User: A lysine on a loop of the target, just ahead of a tyrosine and a phenylalanine, is hydrogen-bonded to the binder's backbone. The target is a DUF2116 family Zn-ribbon domain-containing protein from Bacteroidota, and the binder is an 86-residue minibinder.

Target: MTTTLNCKYCNEPLSGRADKIFCDPYCKSAFQYLKRKEKPKSLFEKVDKQLKLNRKILKQHNKIGVTTVREESLLDEGFNPKYFTNYWKNEKGDVYLFCYEYGFLRKFDKRKKLHRFVLVQWQAYMNSA

Starting binder: DEFFSEYFDDRFFRELDRYMEQMERAYEAGDLRELKRILRRLLRRFAREPNFFYYFNVFFFYLSERNPGLADLIDPEDILELLLNQ

Predicted structure:
């Protein structure tokens, strides 16, 4: 819901439509240009932060011996399974995703009608696959 | 930093914007078949790069900021299936 009272680029008052964000196409283009120049570094830092958070969460569960966990539980801790650094495919065709040395596989639990993550750690034999 | 600017310059982001515009049109039209087709082309593009995982993570983060609803439809399993069955 957000009606902006001032242009996001030049900060001049806006008039007209309630959903207006920029005075004109030039202000929009200039704003997008500034965001694009900042974006590569910020984006990398945010991706790195998320990957490190994922690794921390997976490591903590491995330390206490957890081999499966409900998807909702990990997501509530800040885990985002769409960010990973590697994968490994086992002989059955299951694909494990890894945040560095800690891996996960998403599975549907038919009995409880929910998804779980199977947790693993990278093993030496995976380098030879 | 230095590695960063070589792979993720303005040209790279303009290319991503083109793909995302196509995906957004398919998403708004409810055309999931076309959405998957566009996504497959994009992933083939990333598969040619030595740093695939960084391209994918950057793509997904950029998409998530731009269109969260569309980003929610993309599952890692679907991405990997598309990549591994090429």
């Amino acid at each position: 819901m957000t009606t902006t009272l001032n242009c996001k680029y030049c900060n001049e008052p806006l008039s007209g439509r309630a959903d207006k964000i920029f005075c004109d196409p030039y202000c929009k283009s200039a704003f997008q240009y500034l965001k694009r120049k900042e974006k590569p570094k910020s984006l990398f830092e945010k991706v790195d932060k998320q990957l490190k958070l994922n690794r921390k969460i997976l490591k903590q569960h491995n330390k206490i011996g957890v081999t499966t966990v409900r998807e909702e539980s990990l997501l509530d801790e800040g885990f985002n399974p769409k960010y990973f650094t590697n994968y490994w495919k086992n002989e059955k065709g299951d694909v494990y995703l890894f945040c560095y040395e800690y891996g996960f596989l998403r599975k549907f639990d038919k009995r409880k009608k929910l998804h779980r993550f199977v947790l693993v750690q990278w093993q030496a034999y995976m380098n030879s696959a | 930093d230095e590695f960063f600017s070589e792979y993720f310059d303005d040209r790279f982001f303009r290319e991503l914007d083109r793909y995302m515009e196509q995906m957004e049109r398919a998403y708004e039209a409810g055309d999931l078949r076309e959405l998957k087709r566009i996504l497959r082309r994009l992933l083939r593009r990333f598969a040619r790069e030595p740093n695939f995982f960084y391209y994918f993570n950057v793509f997904f983060f950029y998409l998530s900021e731009r269109n969260p609803g569309l980003a929610d439809l993309i599952d890692p399993e679907d991405i990997l299936e598309l990549l591994l069955n090429q």

What surrounds that lysine?

Advisor: It is the target's Lys82. Binder helix 3 lies across its loop and a target helix bearing Leu43, Lys46 and Val47, while binder helix 5 covers the target's strands at Tyr87, Val95 and Leu97. All structures and binding effects here come from computation, not measurement.

User: The first step is Tyr62Asn + Glu65Asp, in helix 3. Tyr62 rests on target Lys39, and Glu65 forms salt bridges with target Lys39 and Lys46. What happens?

Advisor: The pair is predicted to be deleterious, and no reliable binding pose emerges. Shorter side chains may fail to reach the lysines, though neither mutation can be singled out. The starting design remains the current lead.

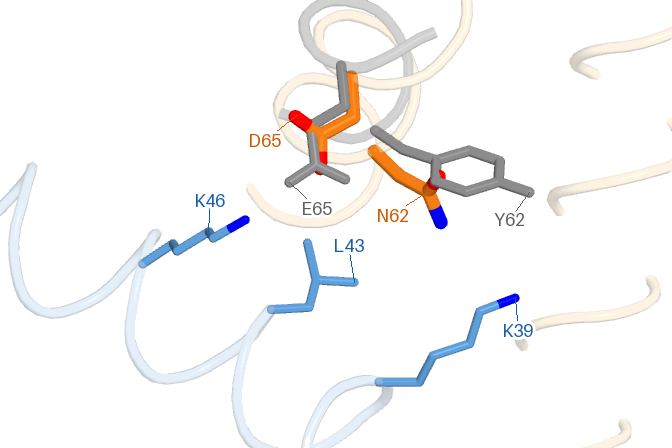
Tyr62Asn + Glu65Asp beside target Lys39, Leu43 and Lys46, with old side chains gray, new ones orange and target residues blue. Each close-up shows one of several predicted models, with close polar atoms joined by dashes; the text goes by what most predictions agree on, which may be fewer bonds.

User: And Phe61Ala? This helix 3 ring touches the target's Leu43, Lys46, Val47 and Tyr83.

Advisor: By the model, the design is far more likely to bind, and it becomes the current lead. Ala61 keeps only Tyr83, while binder Glu65 now packs against Lys46. The ring probably crowds this spot, and a methyl group may let the helix settle.

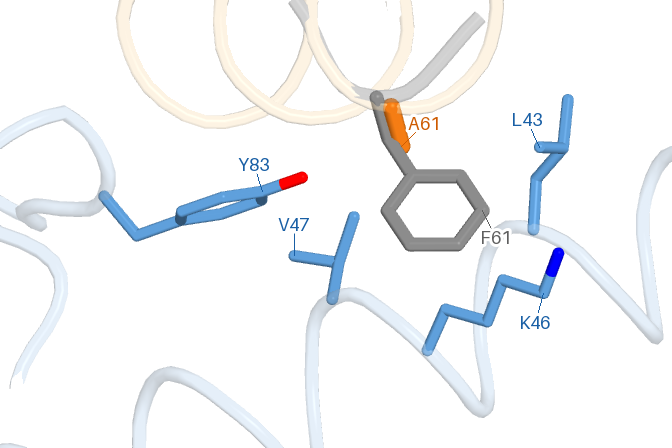
Phe61Ala with target Leu43, Lys46, Val47 and Tyr83.

User: Next is Asp10Tyr + Asp72Trp. Asp10, in helix 1, pairs with target Arg36, and the backbone of Asp72, in helix 4, bonds to target Lys82.

Advisor: That is predicted to be deleterious, so it is dropped. Tyr10 lies against Arg36 without a salt bridge, and Trp72 only grazes Lys82. Binder Tyr54 gains target Leu51, but Glu65 loses its packing on Lys46. Removing two acids beside positive residues plausibly costs attraction.

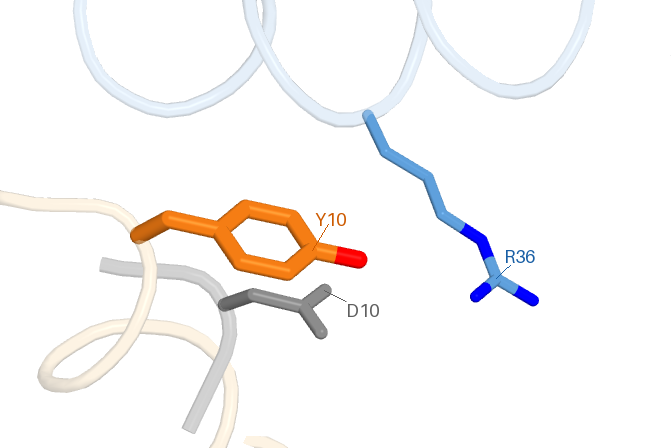
Asp10Tyr next to target Arg36.

User: What about Phe53Asn, where helix 3 covers the target from Phe84 through Tyr87?

Advisor: The model makes binding far less likely. Asn53 keeps Phe84 and Thr85 and bonds to the Thr85 backbone, but leaves Asn86 and Tyr87. A polar amide may be costly to bury beside these aromatic rings, even with a hydrogen bond.

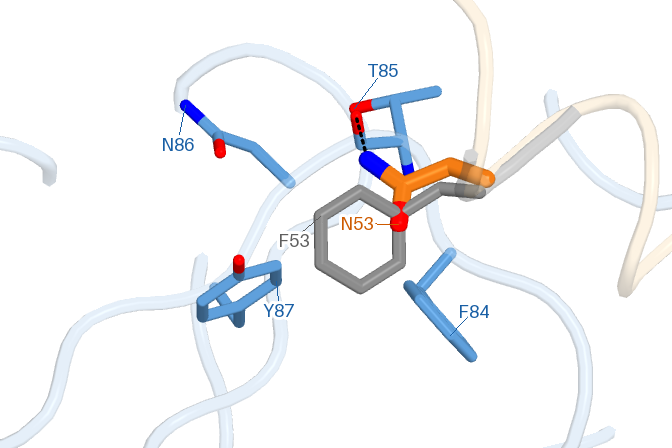
Phe53Asn with target Phe84, Thr85, Asn86 and Tyr87.

User: Then Phe8Tyr + Glu65Gln? Phe8, in a loop, brushes target Pro40, and Glu65 packs and pairs with target Lys46.

Advisor: The predicted effect is strongly deleterious. Tyr8 reaches target Phe44, Gln65 makes only faint contact with Leu43 and Lys46, and binder Val58 comes off Leu43. The added hydroxyl, the lost charge or both could be responsible.

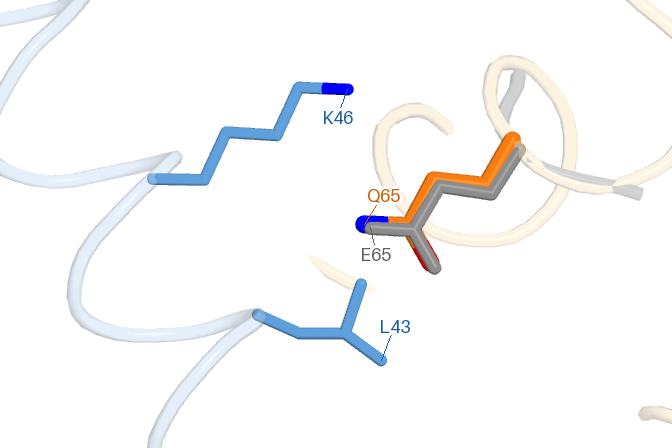
Glu65Gln near target Leu43 and Lys46.

User: How does Tyr62Arg fare? In the current lead, the tyrosine lies on target Lys39 and Leu43.

Advisor: It is less likely to bind, by the model. Arg62 puts a positive charge close to Lys39. Repulsion and the loss of the ring's packing probably outweigh the contacts that binder Phe8 and Val58 gain with target Phe44.

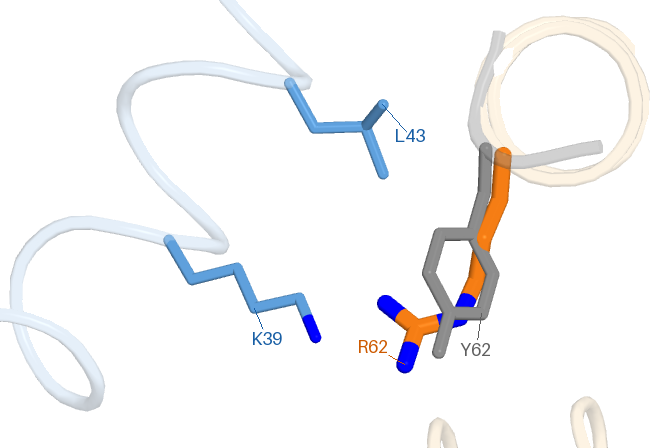
Tyr62Arg beside target Lys39 and Leu43.

User: Asn57, in helix 3, touches target Val47 and Tyr83 and hydrogen-bonds to the backbone of target Phe84. What does Asn57Trp do?

Advisor: It is predicted to be highly deleterious, and the model cannot place the binder with confidence. The bulky indole probably neither fits here nor reproduces the amide's bond to the target backbone.

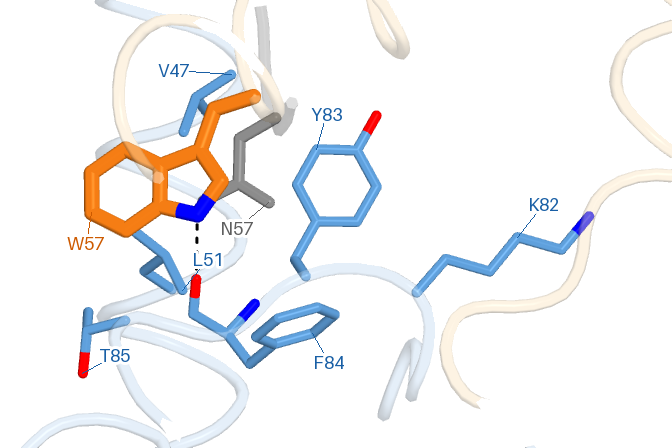
Asn57Trp among target Val47, Leu51, Lys82, Tyr83, Phe84 and Thr85.

User: Now Ala71Arg + Ile74Gln, in helix 4 and the following loop. Both old residues bond to target Lys82 through their backbones.

Advisor: Binding becomes far less likely in the model, with no dependable pose. Arginine might repel Lys82, and glutamine might unsettle the loop that holds it, but their effects cannot be separated.

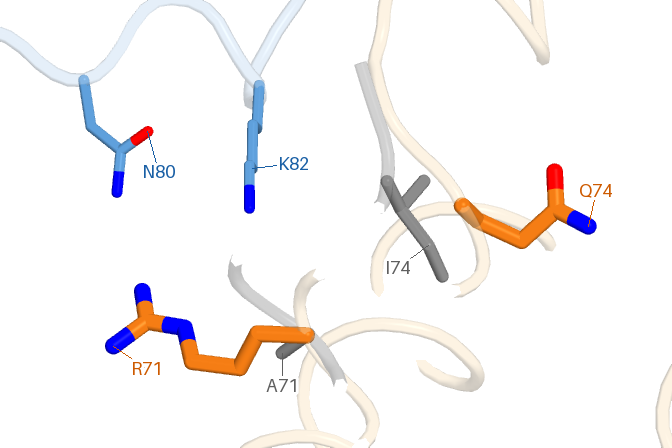
Ala71Arg + Ile74Gln near target Asn80 and Lys82.

User: And Phe4Tyr + Phe60Ala? Phe4, in the opening loop, meets target Phe44, while Phe60, in helix 3, lies against target Lys82 and Tyr83.

Advisor: Together they are predicted to be very deleterious, leaving the pose uncertain. Alanine takes a ring away from the lysine and tyrosine, and Tyr4 adds a hydroxyl near a nonpolar patch. Either could matter.

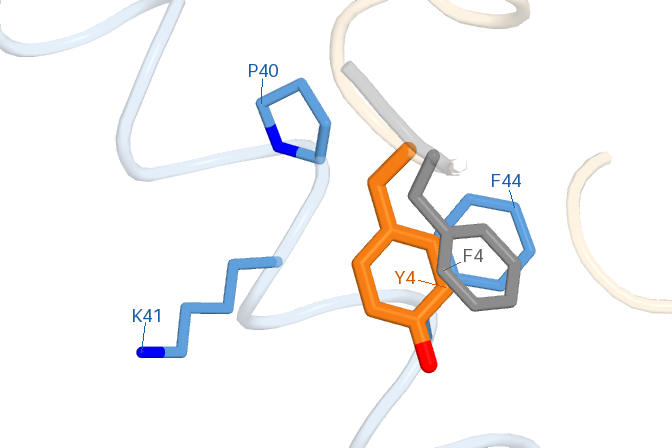
Phe4Tyr with target Pro40, Lys41 and Phe44.

User: Asp75Glu changes a loop residue with no consistent target contact. What follows?

Advisor: The mutation is predicted to be beneficial and joins the current lead. Glu75 itself only skims target Lys82. In helix 5, Ile79 gains target Phe84, and Leu83 takes over target Tyr87 from Leu84. The benefit may come from reseating that helix, since the new side chain's own contacts explain little.

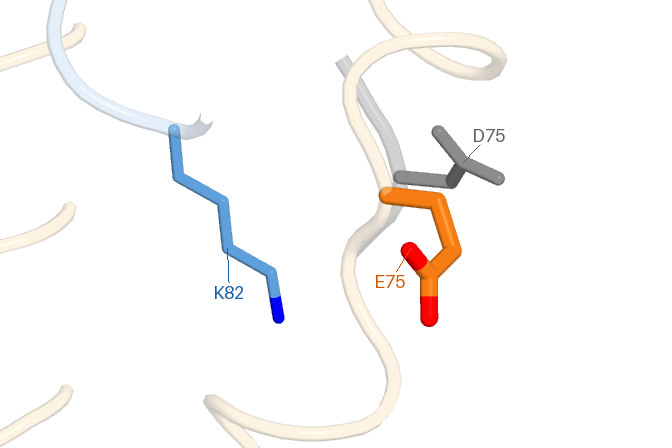
Asp75Glu near target Lys82.

User: Next is Leu80Ala + Leu84Arg, in helix 5. Leu80 covers target Val95 and Leu97, and Leu84 touches target Lys89 and Val95.

Advisor: By the model, this design is more likely to bind, and both mutations carry forward. Ala80 keeps Val95. Arg84 bonds to Lys89 through its own backbone, and lies on target Gly93 while bonding to that residue's backbone. Binder Glu75 gains a salt bridge with target Arg106 and binder Leu83 reaches Val95, although Asp72 loses its bond to Lys82. The smaller residue may let the helix shift while arginine secures its end.

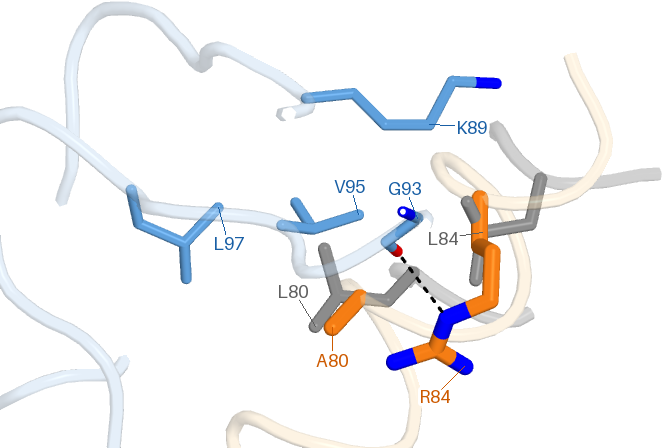
Leu80Ala + Leu84Arg with target Lys89, Gly93, Val95 and Leu97.

User: What of Phe53His + Leu83Lys? Phe53 still spans target Phe84 through Tyr87, and binder Leu83 sits on target Tyr87 and Val95.

Advisor: The prediction is strongly deleterious. His53 retains just Phe84 and Thr85, and Lys83 hardly meets target Tyr87 and Lys89. Arg84 loses both hydrogen bonds, though Asp72 regains its own. Both mutations bring polar groups to a largely nonpolar surface, which may explain the result.

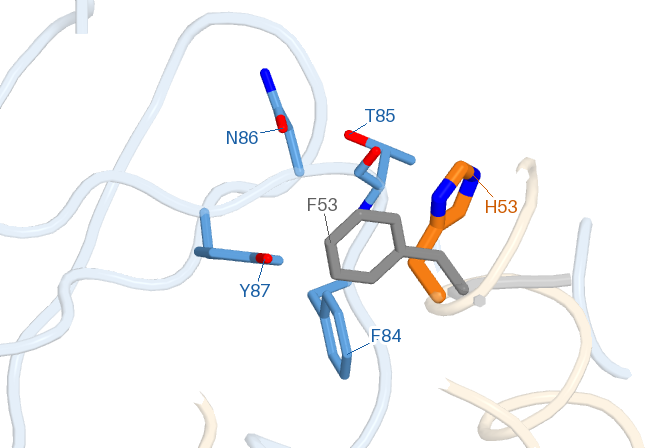
Phe53His with target Phe84, Thr85, Asn86 and Tyr87.

User: How about Asn57Ile? The asparagine still touches target Val47 and Tyr83 and bonds to the Phe84 backbone.

Advisor: The model rates it far less likely to bind. Ile57 contacts all three residues, but its side chain cannot hydrogen-bond. Together with the tryptophan result, this suggests that nonpolar packing cannot substitute for the amide's bond.

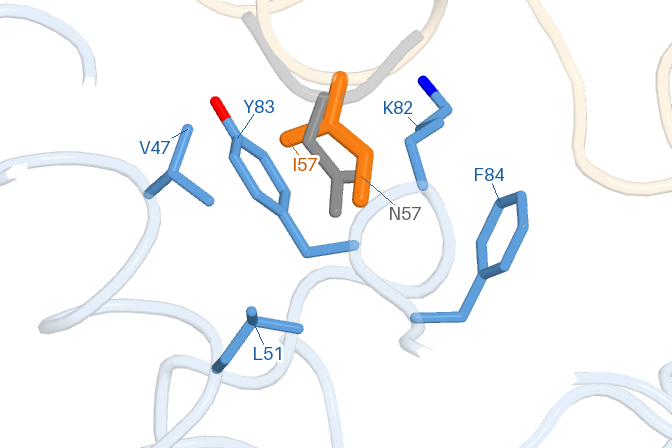
Asn57Ile among target Val47, Leu51, Lys82, Tyr83 and Phe84.

User: Phe60His replaces the ring lying against target Lys82 and Tyr83. What is the effect?

Advisor: It is predicted to be neutral, so the current lead keeps phenylalanine. His60 holds both contacts and adds a hydrogen bond to Tyr83. Binder Phe56 gains Lys82, and the Ala61 backbone bonds to Tyr83. Either flat ring seems adequate, with the extra bonds bringing no clear net gain.

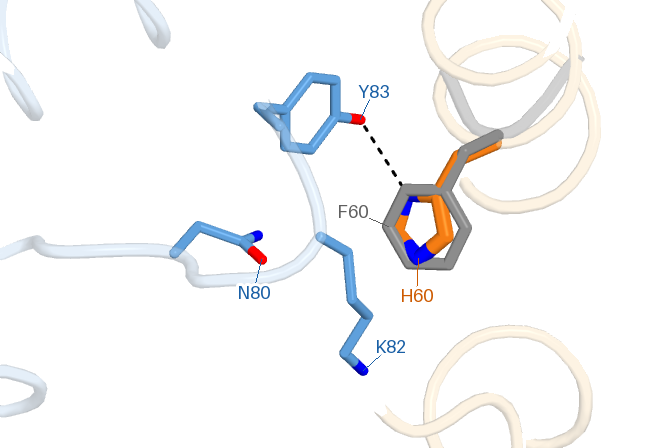
Phe60His beside target Asn80, Lys82 and Tyr83.

User: And Glu65Thr, with the glutamate now forming a salt bridge to target Lys39?

Advisor: Predicted binding is essentially unchanged, and Glu65 stays. Thr65 loses the bridge and only brushes target Lys46. The charge appears dispensable in this design, which cautions against blaming position 65 alone for the earlier paired mutations.

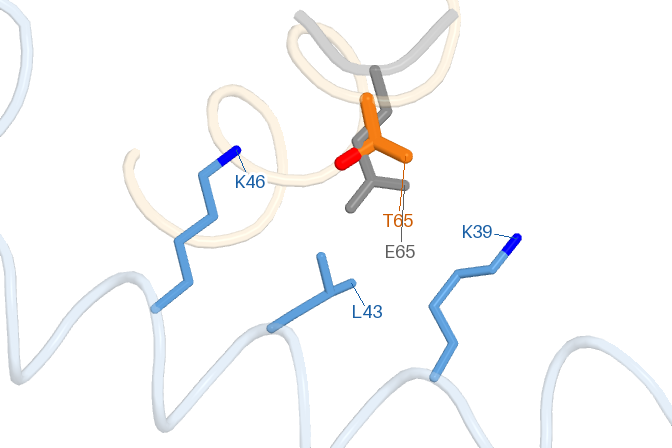
Glu65Thr near target Lys39, Leu43 and Lys46.

User: Consider Phe53Ala + Ala71Asp. Phe53 covers target Phe84 through Tyr87, and the Ala71 backbone bonds to target Lys82.

Advisor: The pair is predicted to be beneficial and becomes part of the current lead. Asp71 keeps the backbone bond and adds a salt bridge to Lys82. Ala53 holds Phe84 and Thr85, while binder Phe52 picks up Tyr87. The Phe60 backbone now bonds to target Tyr83, and Ala61 shifts its packing from Tyr83 to Lys46.

Neither mutation is isolated. Still, alanine gives up the same contacts as asparagine and histidine at position 53, so their trouble may be polarity more than size.

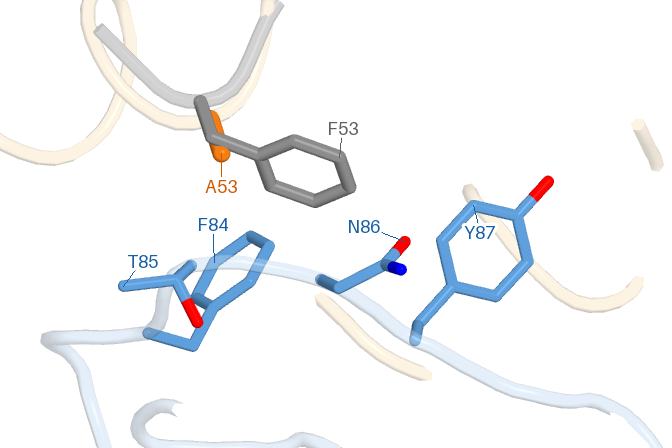
Phe53Ala with target Phe84, Thr85, Asn86 and Tyr87.

User: What does Asn57Arg + Ala61Leu do? Asn57 has its usual contacts with target Val47, Tyr83 and Phe84. Ala61 touches target Lys46 and bonds to Tyr83 through its backbone.

Advisor: The design is far less likely to bind, by the model, and has no trustworthy pose. Arginine removes the amide and leucine restores bulk at position 61. Earlier steps make both plausible causes.

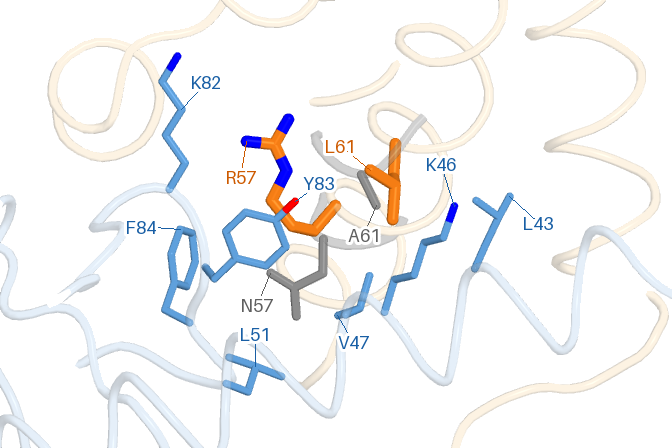
Asn57Arg + Ala61Leu among target Leu43, Lys46, Val47, Leu51, Lys82, Tyr83 and Phe84.

User: And Ile74Glu? This loop isoleucine packs against target Lys82 and bonds to it through the backbone.

Advisor: It is predicted to be severely deleterious. Glu74 keeps the backbone bond but loses the packing and forms no salt bridge. Ala61 regains its packing on target Tyr83, while binder Phe4 leaves target Pro40 and Asp10 loses its bridge to Arg36. The loop probably needs a nonpolar side chain here, which also fits the glutamine result.

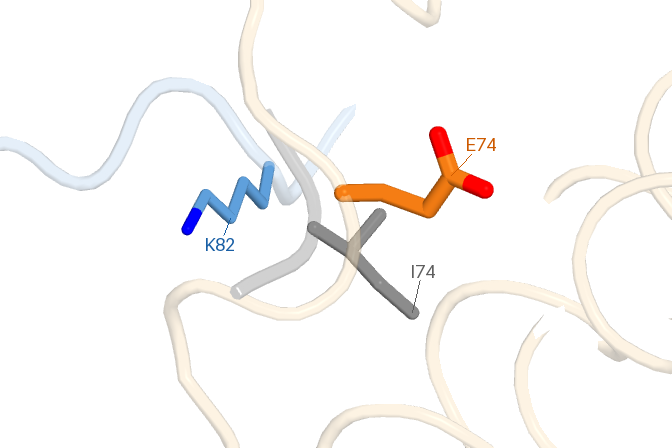
Ile74Glu beside target Lys82.

User: Which design comes out best overall?

Advisor: The one carrying Phe53Ala + Phe61Ala + Ala71Asp + Asp75Glu + Leu80Ala + Leu84Arg. By the model, it is far more likely to bind than the start, and its interface is confidently predicted.

Final binder: DEFFSEYFDDRFFRELDRYMEQMERAYEAGDLRELKRILRRLLRRFAREPNFAYYFNVFFAYLSERNPGLDDLIEPEDIAELLRNQ

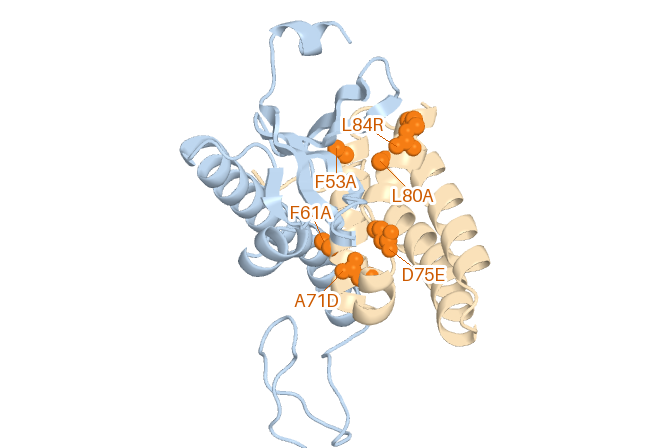
The whole final complex, with the target pale blue, the binder pale orange and side chains that differ from the start as orange spheres.

User: So what does this target want from a binder?

Advisor: The predictions favor a close fit around the target's Lys82, Tyr83 and Phe84. On the binder, that means asparagine at 57 to bond to the target backbone, a small residue at 61, a flat ring at 60 and nonpolar isoleucine at 74. Aspartate at 71 and alanine at 53 are favored as a pair.

Over the target's strands, they favor nonpolar Ile79 and Leu83, with Ala80 and Arg84 together, and glutamate at 75 within reach of target Arg106. Along the target's helix, the best design keeps the rings of Phe4, Phe8, Phe13 and Tyr62, and pairs Asp10 with target Arg36. Position 65 tolerates threonine.

The predictions argue against replacing Asn57, adding bulk at 61, putting polar side chains at 53, 74 or possibly 83, and placing positive charge beside target Lys39.